# Side-chain changes in a minibinder against a cobalamin adenosyltransferase-like protein

The starting design is a 70-residue minibinder that lays two helices against loops of its target, a cobalamin adenosyltransferase-like domain-containing protein from unclassified Candidatus Epulonipiscium. All structures and binding effects here are computed, and none has been checked by experiment.

Target sequence: MYRSKYEAYSFLTEDPKKTLACDFEILSDEVASKIGFLASNVKNIELHNELKFITEMVYHLNPTLRTFLSVTQEEVNELLKYHDKLKSFTAGRCEMFVLPFGSRNATYSHIVRNSFKSLSRIAYAEERMGHSVPDLLHDILGILSNYFFYLSLYFNMTQDIDEIPFVSRNYFL

Starting design: SGEERARAAKEARGWRRRAASFREALGQVYDILEELEGSGDEERIAFYEDQARKYRAQIRRAERMVRELQ

Co-folded model of the target and the binder:
């Protein structure tokens, strides 16, 4: 198999039937870039610094399937603090399913939220293949997905835009 | 102050709008429950009854927020 002489990332030829570490690395890098895009549209310095902290955490998560989970419990606790703050700020808005509508930052937060679900699916697929995946990785990805859900509510709140509740006709949506 | 009253009134209008949206969603849930009546599908009935309970709770919270802003 030819490997491009212009490609610095040596794992692109990795067999996805053996491991999904490369797929997780590429997707997590894309997620970090999406958070960077969102952060460039955030003027509130406190929130911007939260997104920077999260972006750094995502880059620490990036090699986890190939190496080990280097994110510490202290860092997870800091993430939970940010998560719980947003949940509190947005209390009483929508606790049910919503259409991913709202301000530009709110809609983009939903895109990031879904990207973390995609990372979770890759991590579970890696585990299903017989590889050890830390339980804490699954928890961190879940917290991050929830964080961006609450962040979408926060952006709508600050711009006085209401969520649109979605009532599923399907039992398991 | 007049500015504080204007901010509170705007916020209360927001909670009234959200309550109306929750009532519309609750109506859709009740329509589904009516379709399921007598079906014997206990699992789906329980799910939508829980959904109705949650929307009623959100409506009560929104109405409480309106009262607290007056």
């Amino acid at each position: 198999m030819y490997r491009s002489k212009y490609e610095a990332y040596s794992f692109l030829t990795e067999d996805p039937k053996k491991t999904l570490a490369c797929d997780f690395e590429i997707l997590s890098d894309e997620v970090a870039s999406k958070i960077g895009f969102l952060a460039s549209n955030v003027k509130n310095i406190e929130l911007h610094n939260e997104l920077k902290f999260i972006t750094e955490m995502v880059y620490h998560l990036n090699p986890t399937l190939r190496t080990f989970l280097s994110v510490t419990q202290e860092e997870v606790n800091e993430l939970l603090k940010y998560h719980d703050k947003l949940k509190s700020f947005t209390a009483g808005r929508c606790e049910m399913f919503v259409l991913p509508f709202g301000s530009r930052n709110a809609t983009y937060s939903h895109i990031v939220r879904n990207s973390f679900k995609s990372l979770s699916r890759i991590a579970y697929a890696e585990e299903r293949m017989g590889h050890s995946v830390p339980d804490l990785l699954h928890d961190i990805l879940g917290i991050l997905s929830n964080y961006f859900f609450y962040l979408s509510l926060y952006f709508n709140m600050t711009q006085d835009i209401d969520e649109i509740p979605f009532v599923s006709r399907n039992y398991f949506l | 102050s007049g500015e504080e009253r204007a901010r509170a009134a705007k916020e209360a209008r927001g909670w009234r709008r959200r309550a109306a949206s929750f009532r519309e969603a609750l109506g859709q849930v009740y329509d589904i429950l009516e379709e399921l009546e007598g079906s014997g599908d206990e699992e789906r009935i329980a799910f939508y009854e829980d959904q109705a309970r949650k929307y009623r709770a959100q409506i009560r919270r929104a109405e409480r927020m309106v009262r607290e802003l007056q």

The site comprises a target loop, A91 to M96, and the target's C-terminal stretch, D160 to L173. On binder helix 1, W15 rests against target G92, S21 and F22 against P165, and Q28 and V29 against V167, while R17 and R18 pair with target aspartates. On binder helix 2, R44, F47 and Y48 meet the target's tail, K54, Q58 and R61 meet the loop, and Y55 spans both segments.

Each design is compared with the working design, meaning the best one so far.

## 1. Y55->W

Binder Y55, on helix 2, lies against target M96, P165 and V167. Following Y55->W, the binder is predicted to bind more strongly. The tryptophan keeps these partners and adds target C94, probably because its larger ring better fills the space between the two segments. Contacts also shift elsewhere: binder R18 replaces R17 as the partner of target D160, for example. W55 enters the working design.

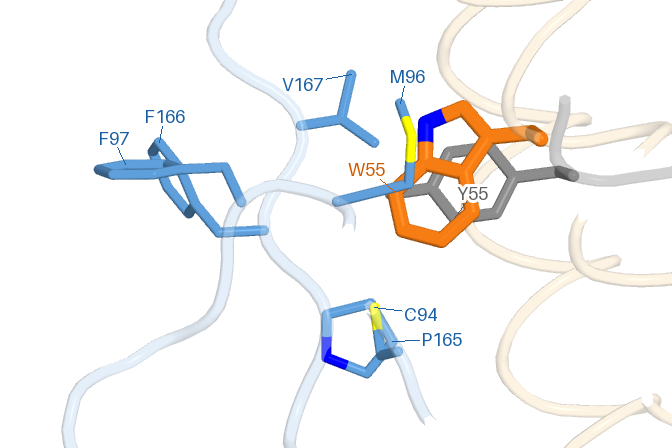
Y55->W near target C94, M96, F97, P165, F166 and V167, with the old side chain gray, the new one orange and target residues blue. These views use one predicted model apiece and draw its polar contacts as dashes; the text goes by what most predictions agree on, which may be fewer bonds.

## 2. A25->G

Binder A25, on helix 1, only grazes target P165 and V167. A25->G is expected to lower affinity for the target. The binder can no longer be placed reliably in the model. Glycine may loosen the helix as well as remove a methyl group facing nonpolar residues. A25 stays.

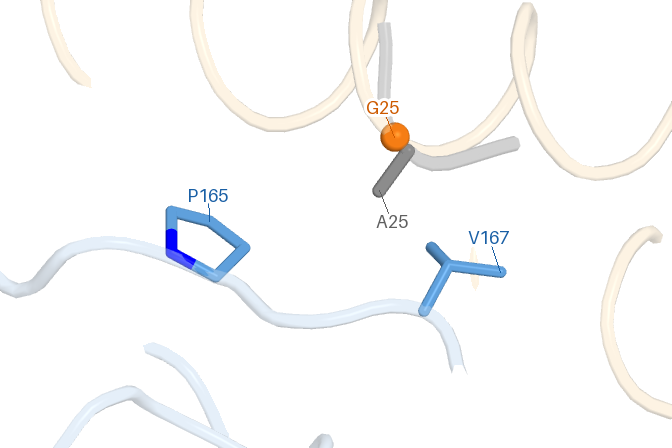
A25->G beside target P165 and V167.

## 3. Q28->Y and R44->L

Binder Q28 rests on target V167, and binder R44 now just brushes target Y171. Together, Q28->Y and R44->L reduce predicted affinity. The tyrosine still meets V167, whereas the leucine finds no lasting partner. Leucine may suit the tail's exposed backbone poorly, but either change could be responsible, and neither is kept.

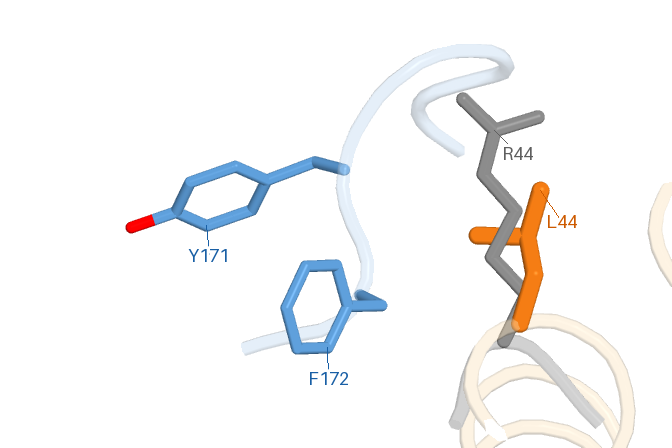
R44->L beside target Y171 and F172.

## 4. R17->I

Binder R17, on helix 1, forms a salt bridge with target D162. Following R17->I, modeled binding is weaker. No dependable arrangement of the complex emerges. A short nonpolar side chain cannot pair with aspartate, which plausibly explains the loss. The working design keeps R17.

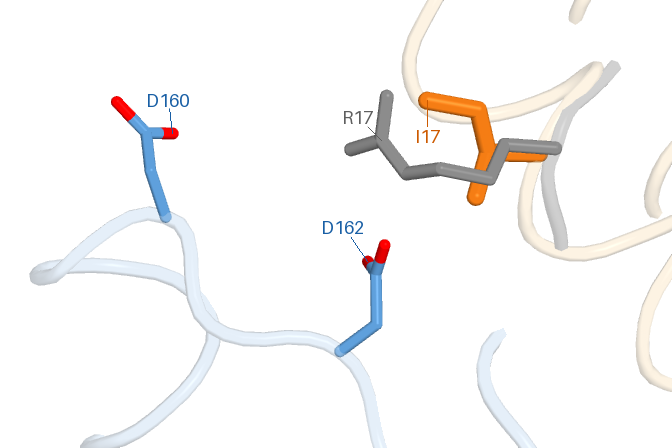
R17->I near target D160 and D162.

## 5. Q28->I and K54->E

Binder Q28 contacts target V167, while K54 on helix 2 lies along target M96. Q28->I with K54->E is expected to lower affinity. Both new residues keep those partners, and binder R17 regains its salt bridge to target D160, so the contacts do not explain the decline. The pair is dropped.

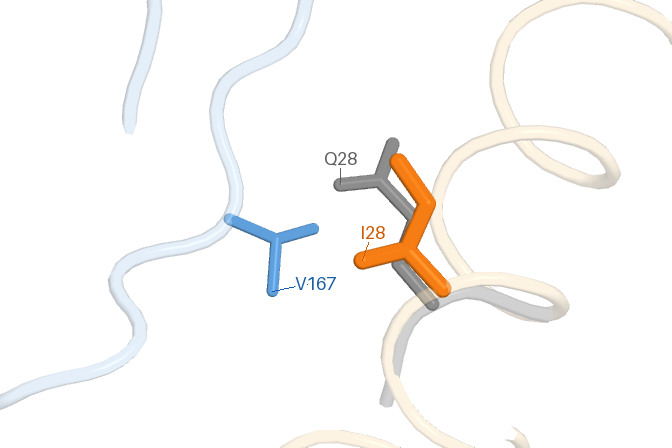
Q28->I beside target V167.

## 6. W55->V

Binder W55 sits among target C94, M96, P165 and V167. The W55->V substitution greatly reduces predicted affinity. The model gives no trustworthy placement for this binder. Valine is hydrophobic but probably too short to span the two segments, and its branched shape is less suited to a helix. W55 remains.

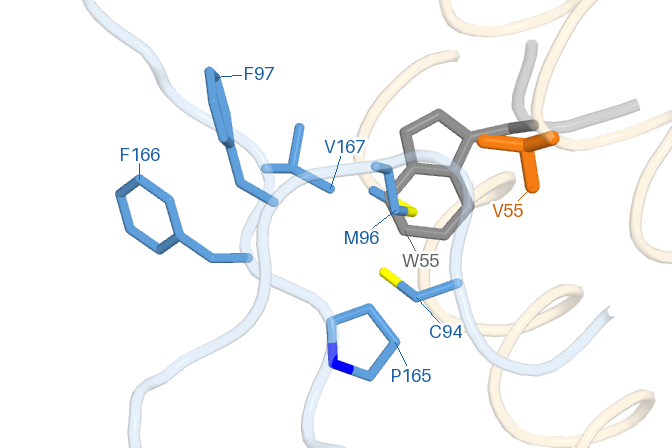
W55->V among target C94, M96, F97, P165, F166 and V167.

## 7. R61->K

Binder R61, late in helix 2, makes only glancing contact with target G92. Following R61->K, the binder is predicted to bind about as strongly as before. Lysine skims target G92 and E95, suggesting that one flexible cation serves much like another here. The change is not adopted.

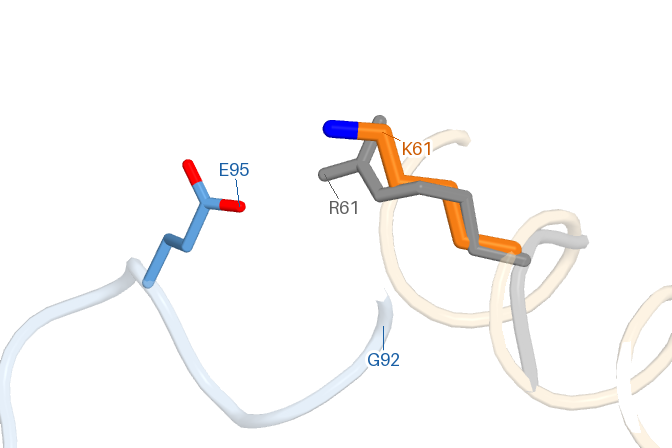
R61->K near target G92 and E95.

## 8. R44->N and Q51->R

On helix 2, binder R44 lightly touches target Y171, and binder Q51 just reaches target M96. R44->N with Q51->R is roughly neutral for computed affinity. The asparagine lies against target Y171 and F172 and hydrogen-bonds to the F172 backbone, while the arginine stays at the edge of M96. Those gains may be offset elsewhere, as binder R18 loses its packing against target D162 and binder Y48 its hydrogen bond to target R169. Neither change is carried forward.

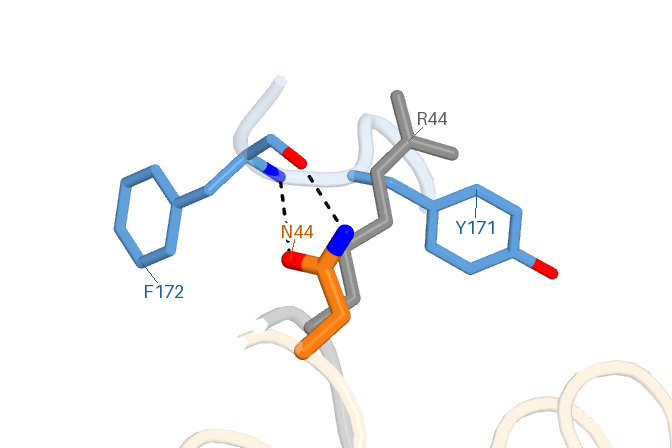
R44->N beside target Y171 and F172.

## 9. A25->N

Binder A25 faces target P165 and V167 with little direct contact. A25->N is expected to lower affinity sharply. The binder's position becomes uncertain. Asparagine may be too large and polar for this spot, and, like glycine, it favors a helix less than alanine does. A25 is retained.

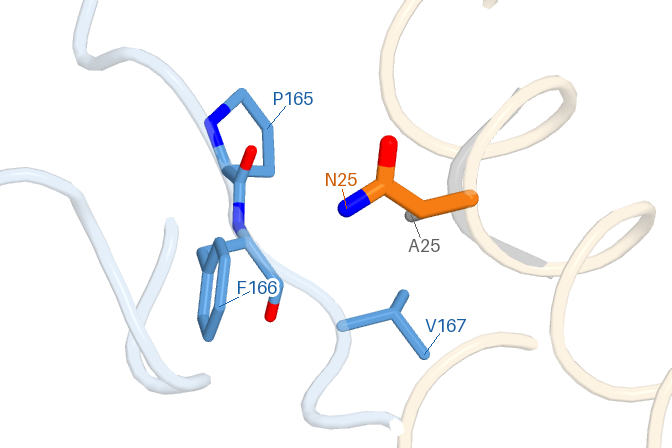
A25->N near target P165, F166 and V167.

## 10. R61->H

Binder R61 sits at the margin of target G92. The R61->H substitution enhances predicted affinity. Histidine settles against G92, perhaps because a flat ring fits well over the backbone that glycine leaves exposed. Among other shifts, target D160 pairs with binder R17 again instead of R18. H61 joins W55 in the working design.

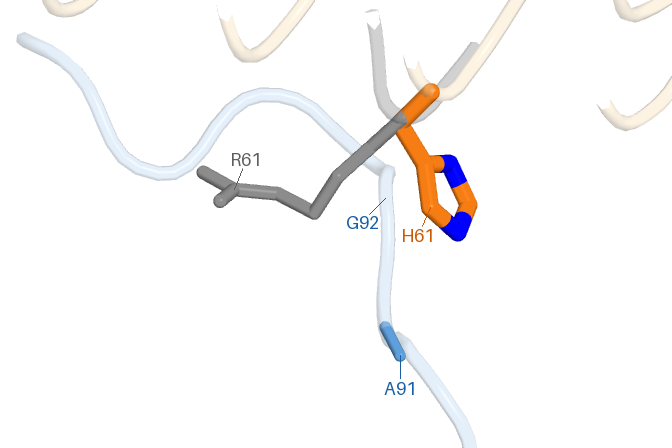
R61->H beside target A91 and G92.

## 11. Y48->M

Binder Y48, on helix 2, hydrogen-bonds to the backbone of target S168 and R169 and leans on R169. Following Y48->M, the binder is predicted to bind more weakly. Methionine only skims target V167 and S168. Lacking a hydroxyl, it cannot reproduce the hydrogen bonds, which is the likely cost. Y48 stays.

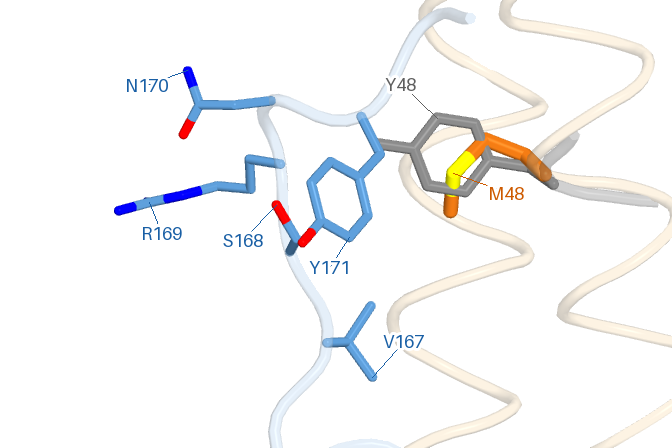
Y48->M along target V167, S168, R169, N170 and Y171.

## 12. W55->F and H61->R

Binder W55 now contacts target C94, M96 and P165, and binder H61 covers target G92. W55->F with H61->R is expected to lower affinity substantially. Phenylalanine meets target M96, P165 and V167 but misses C94, and arginine still contacts G92. Binder Q58 loses its hydrogen bond to the backbone of target E95. The smaller ring and the reversal of a favorable change probably both contribute. Neither is kept.

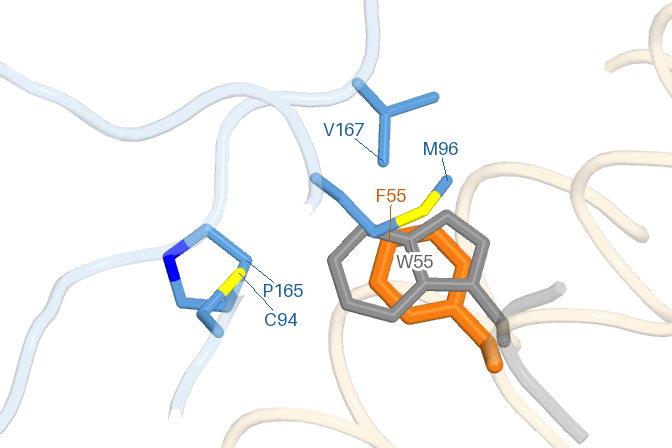
W55->F among target C94, M96, P165 and V167.

## 13. Q51->K

Binder Q51 has only marginal contact with target M96. The Q51->K substitution reduces modeled affinity. Lysine touches M96 just as lightly, and binder Y48 gains a hydrogen bond to the backbone of target N170, so the contacts offer no clear cause. Q51 remains.

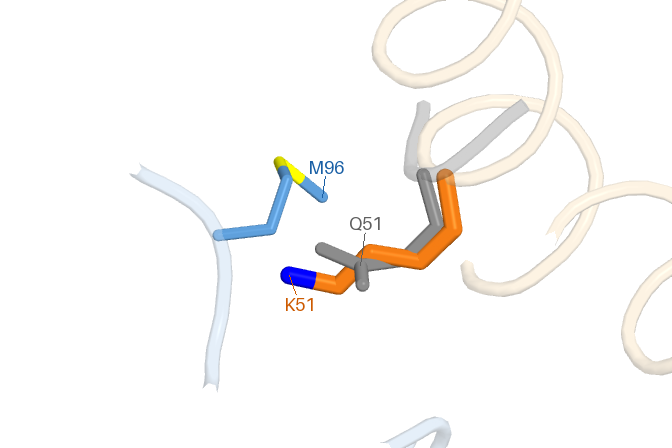
Q51->K near target M96.

## 14. F22->H and Y48->R

Binder F22, on helix 1, lies against target C94 and P165, while binder Y48 bonds to the backbone of target S168 and R169. Following F22->H and Y48->R, predicted binding is far weaker. Histidine scarcely reaches P165, and arginine bonds to the backbone of target S168 and Y171. Some new contacts form at the tail's tip, but binder W15, S21 and F47 lose their packing against target G92, P165 and Y171, respectively. Lost nonpolar contact and a rearranged tail may both matter. The pair is discarded.

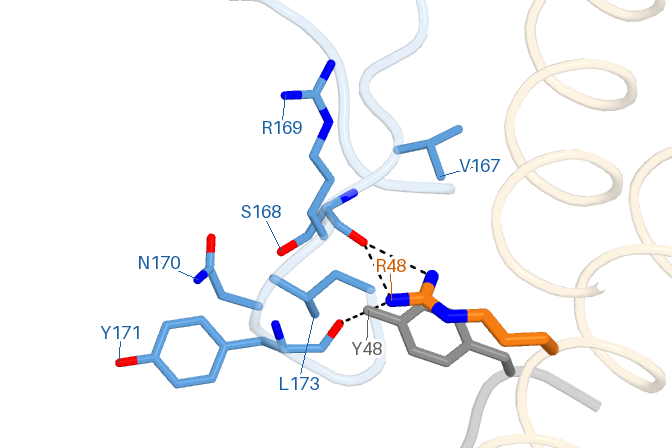
Y48->R near target V167 through Y171 and L173.

## 15. R18->W

Binder R18, on helix 1, forms a salt bridge with target D162 but also lies near the positively charged target R93. R18->W is expected to lower affinity greatly. The complex has no well-defined arrangement. The salt bridge may be worth more than relief from charge repulsion, or the bulky ring may not fit. R18 is retained.

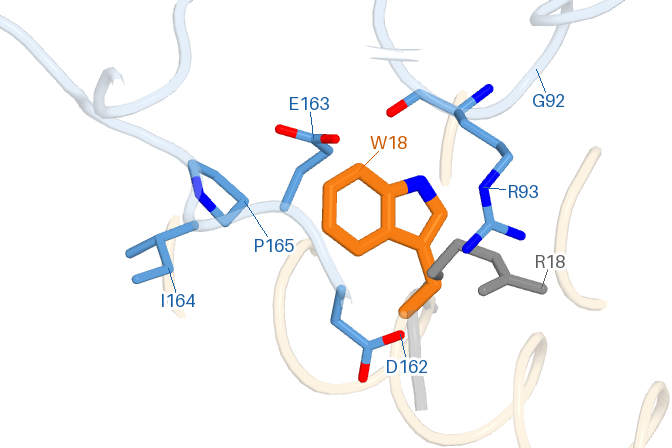
R18->W near target G92, R93 and D162 through P165.

## 16. Q51->E and K54->R

Binder Q51 grazes target M96, and binder K54 lies more fully against it. Q51->E with K54->R is about neutral for predicted affinity. Each new residue meets M96 much as its predecessor did. Arginine's long stem probably substitutes for lysine's, although opposing effects could also cancel. The working design is unchanged.

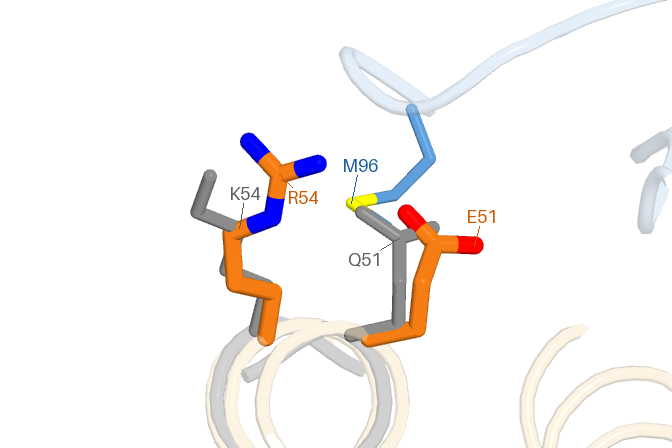
Q51->E and K54->R around target M96.

## 17. F47->W and H61->Y

Binder F47 contacts target Y171, F172 and L173, and farther along helix 2, H61 rests on target G92. Following F47->W and H61->Y, the binder is predicted to bind far more strongly. Tryptophan keeps the same tail partners, and tyrosine covers target A91 as well as G92, although binder Y48 stops leaning on target R169. Larger rings plausibly bury more surface, but their separate contributions are unknown. Both enter the working design.

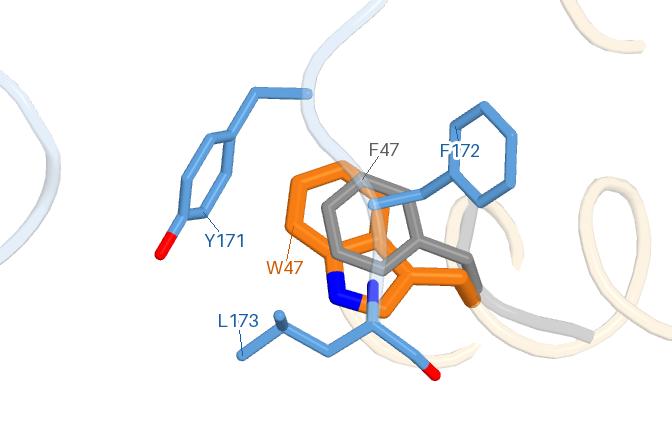
F47->W beside target Y171, F172 and L173.

## 18. E43->R

Binder E43, early in helix 2, has no persistent contact with the target. E43->R is expected to raise affinity. Arginine reaches target F172, and binder Y48 gains a hydrogen bond to the backbone of target N170. The longer side chain may help hold the tail, possibly through a cation–π interaction. R43 is kept.

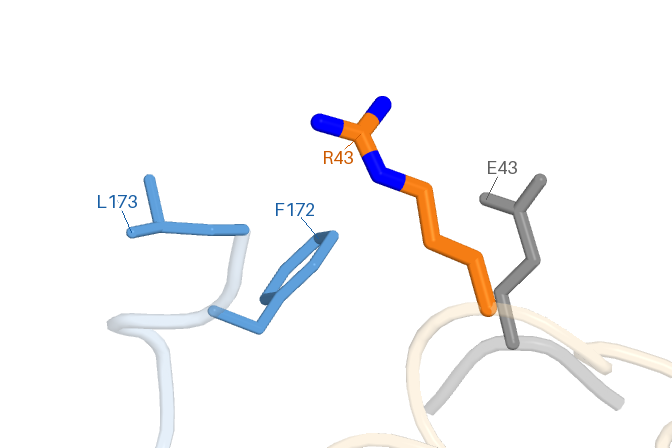
E43->R near target F172 and L173.

## The final design

Design 18 is the best overall. It differs from the start by E43->R, F47->W, Y55->W and R61->Y, and is predicted to bind far more strongly, with a confidently modeled interface.

Final sequence: SGEERARAAKEARGWRRRAASFREALGQVYDILEELEGSGDERRIAWYEDQARKWRAQIRYAERMVRELQ

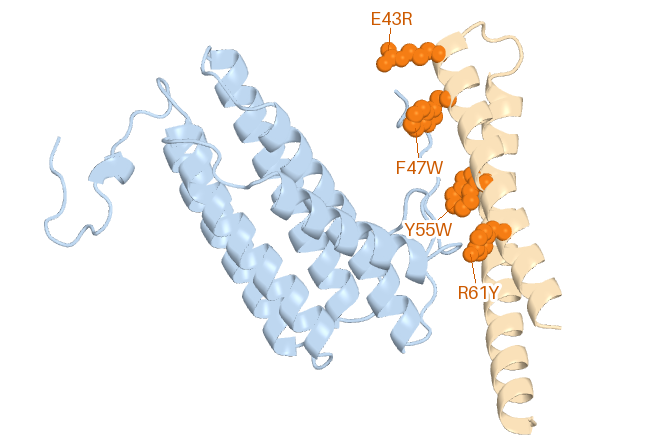
The final complex, with the target pale blue, the binder pale orange and side chains that differ from the start as orange spheres.

## What this target wants from a binder

The predictions favor large aromatic side chains along binder helix 2. Tryptophan is the preferred residue tried at position 55, where it links target C94 and M96 with P165. Tyrosine at 48 supplies hydrogen bonds to the target backbone from S168 to N170. A ring at 61 suits target G92, and W47 and R43 engage the hydrophobic end of the tail, although W47 and Y61 are supported only as a pair. Binder R44 and Q58 add backbone hydrogen bonds in the final model.

On helix 1, the predictions favor arginines at 17 and 18 opposite the target's D160 and D162 patch, and alanine at 25. Phenylalanine at 22 appears to suit target C94 and P165, though it is never changed alone.

The models disfavor shrinking binder position 55, removing the tyrosine at 48, making 17 or 18 hydrophobic, and placing glycine or asparagine at 25. Lysine at 51 is also unfavorable, and paired changes involving 28, 44, 51 and 54 bring no predicted gain.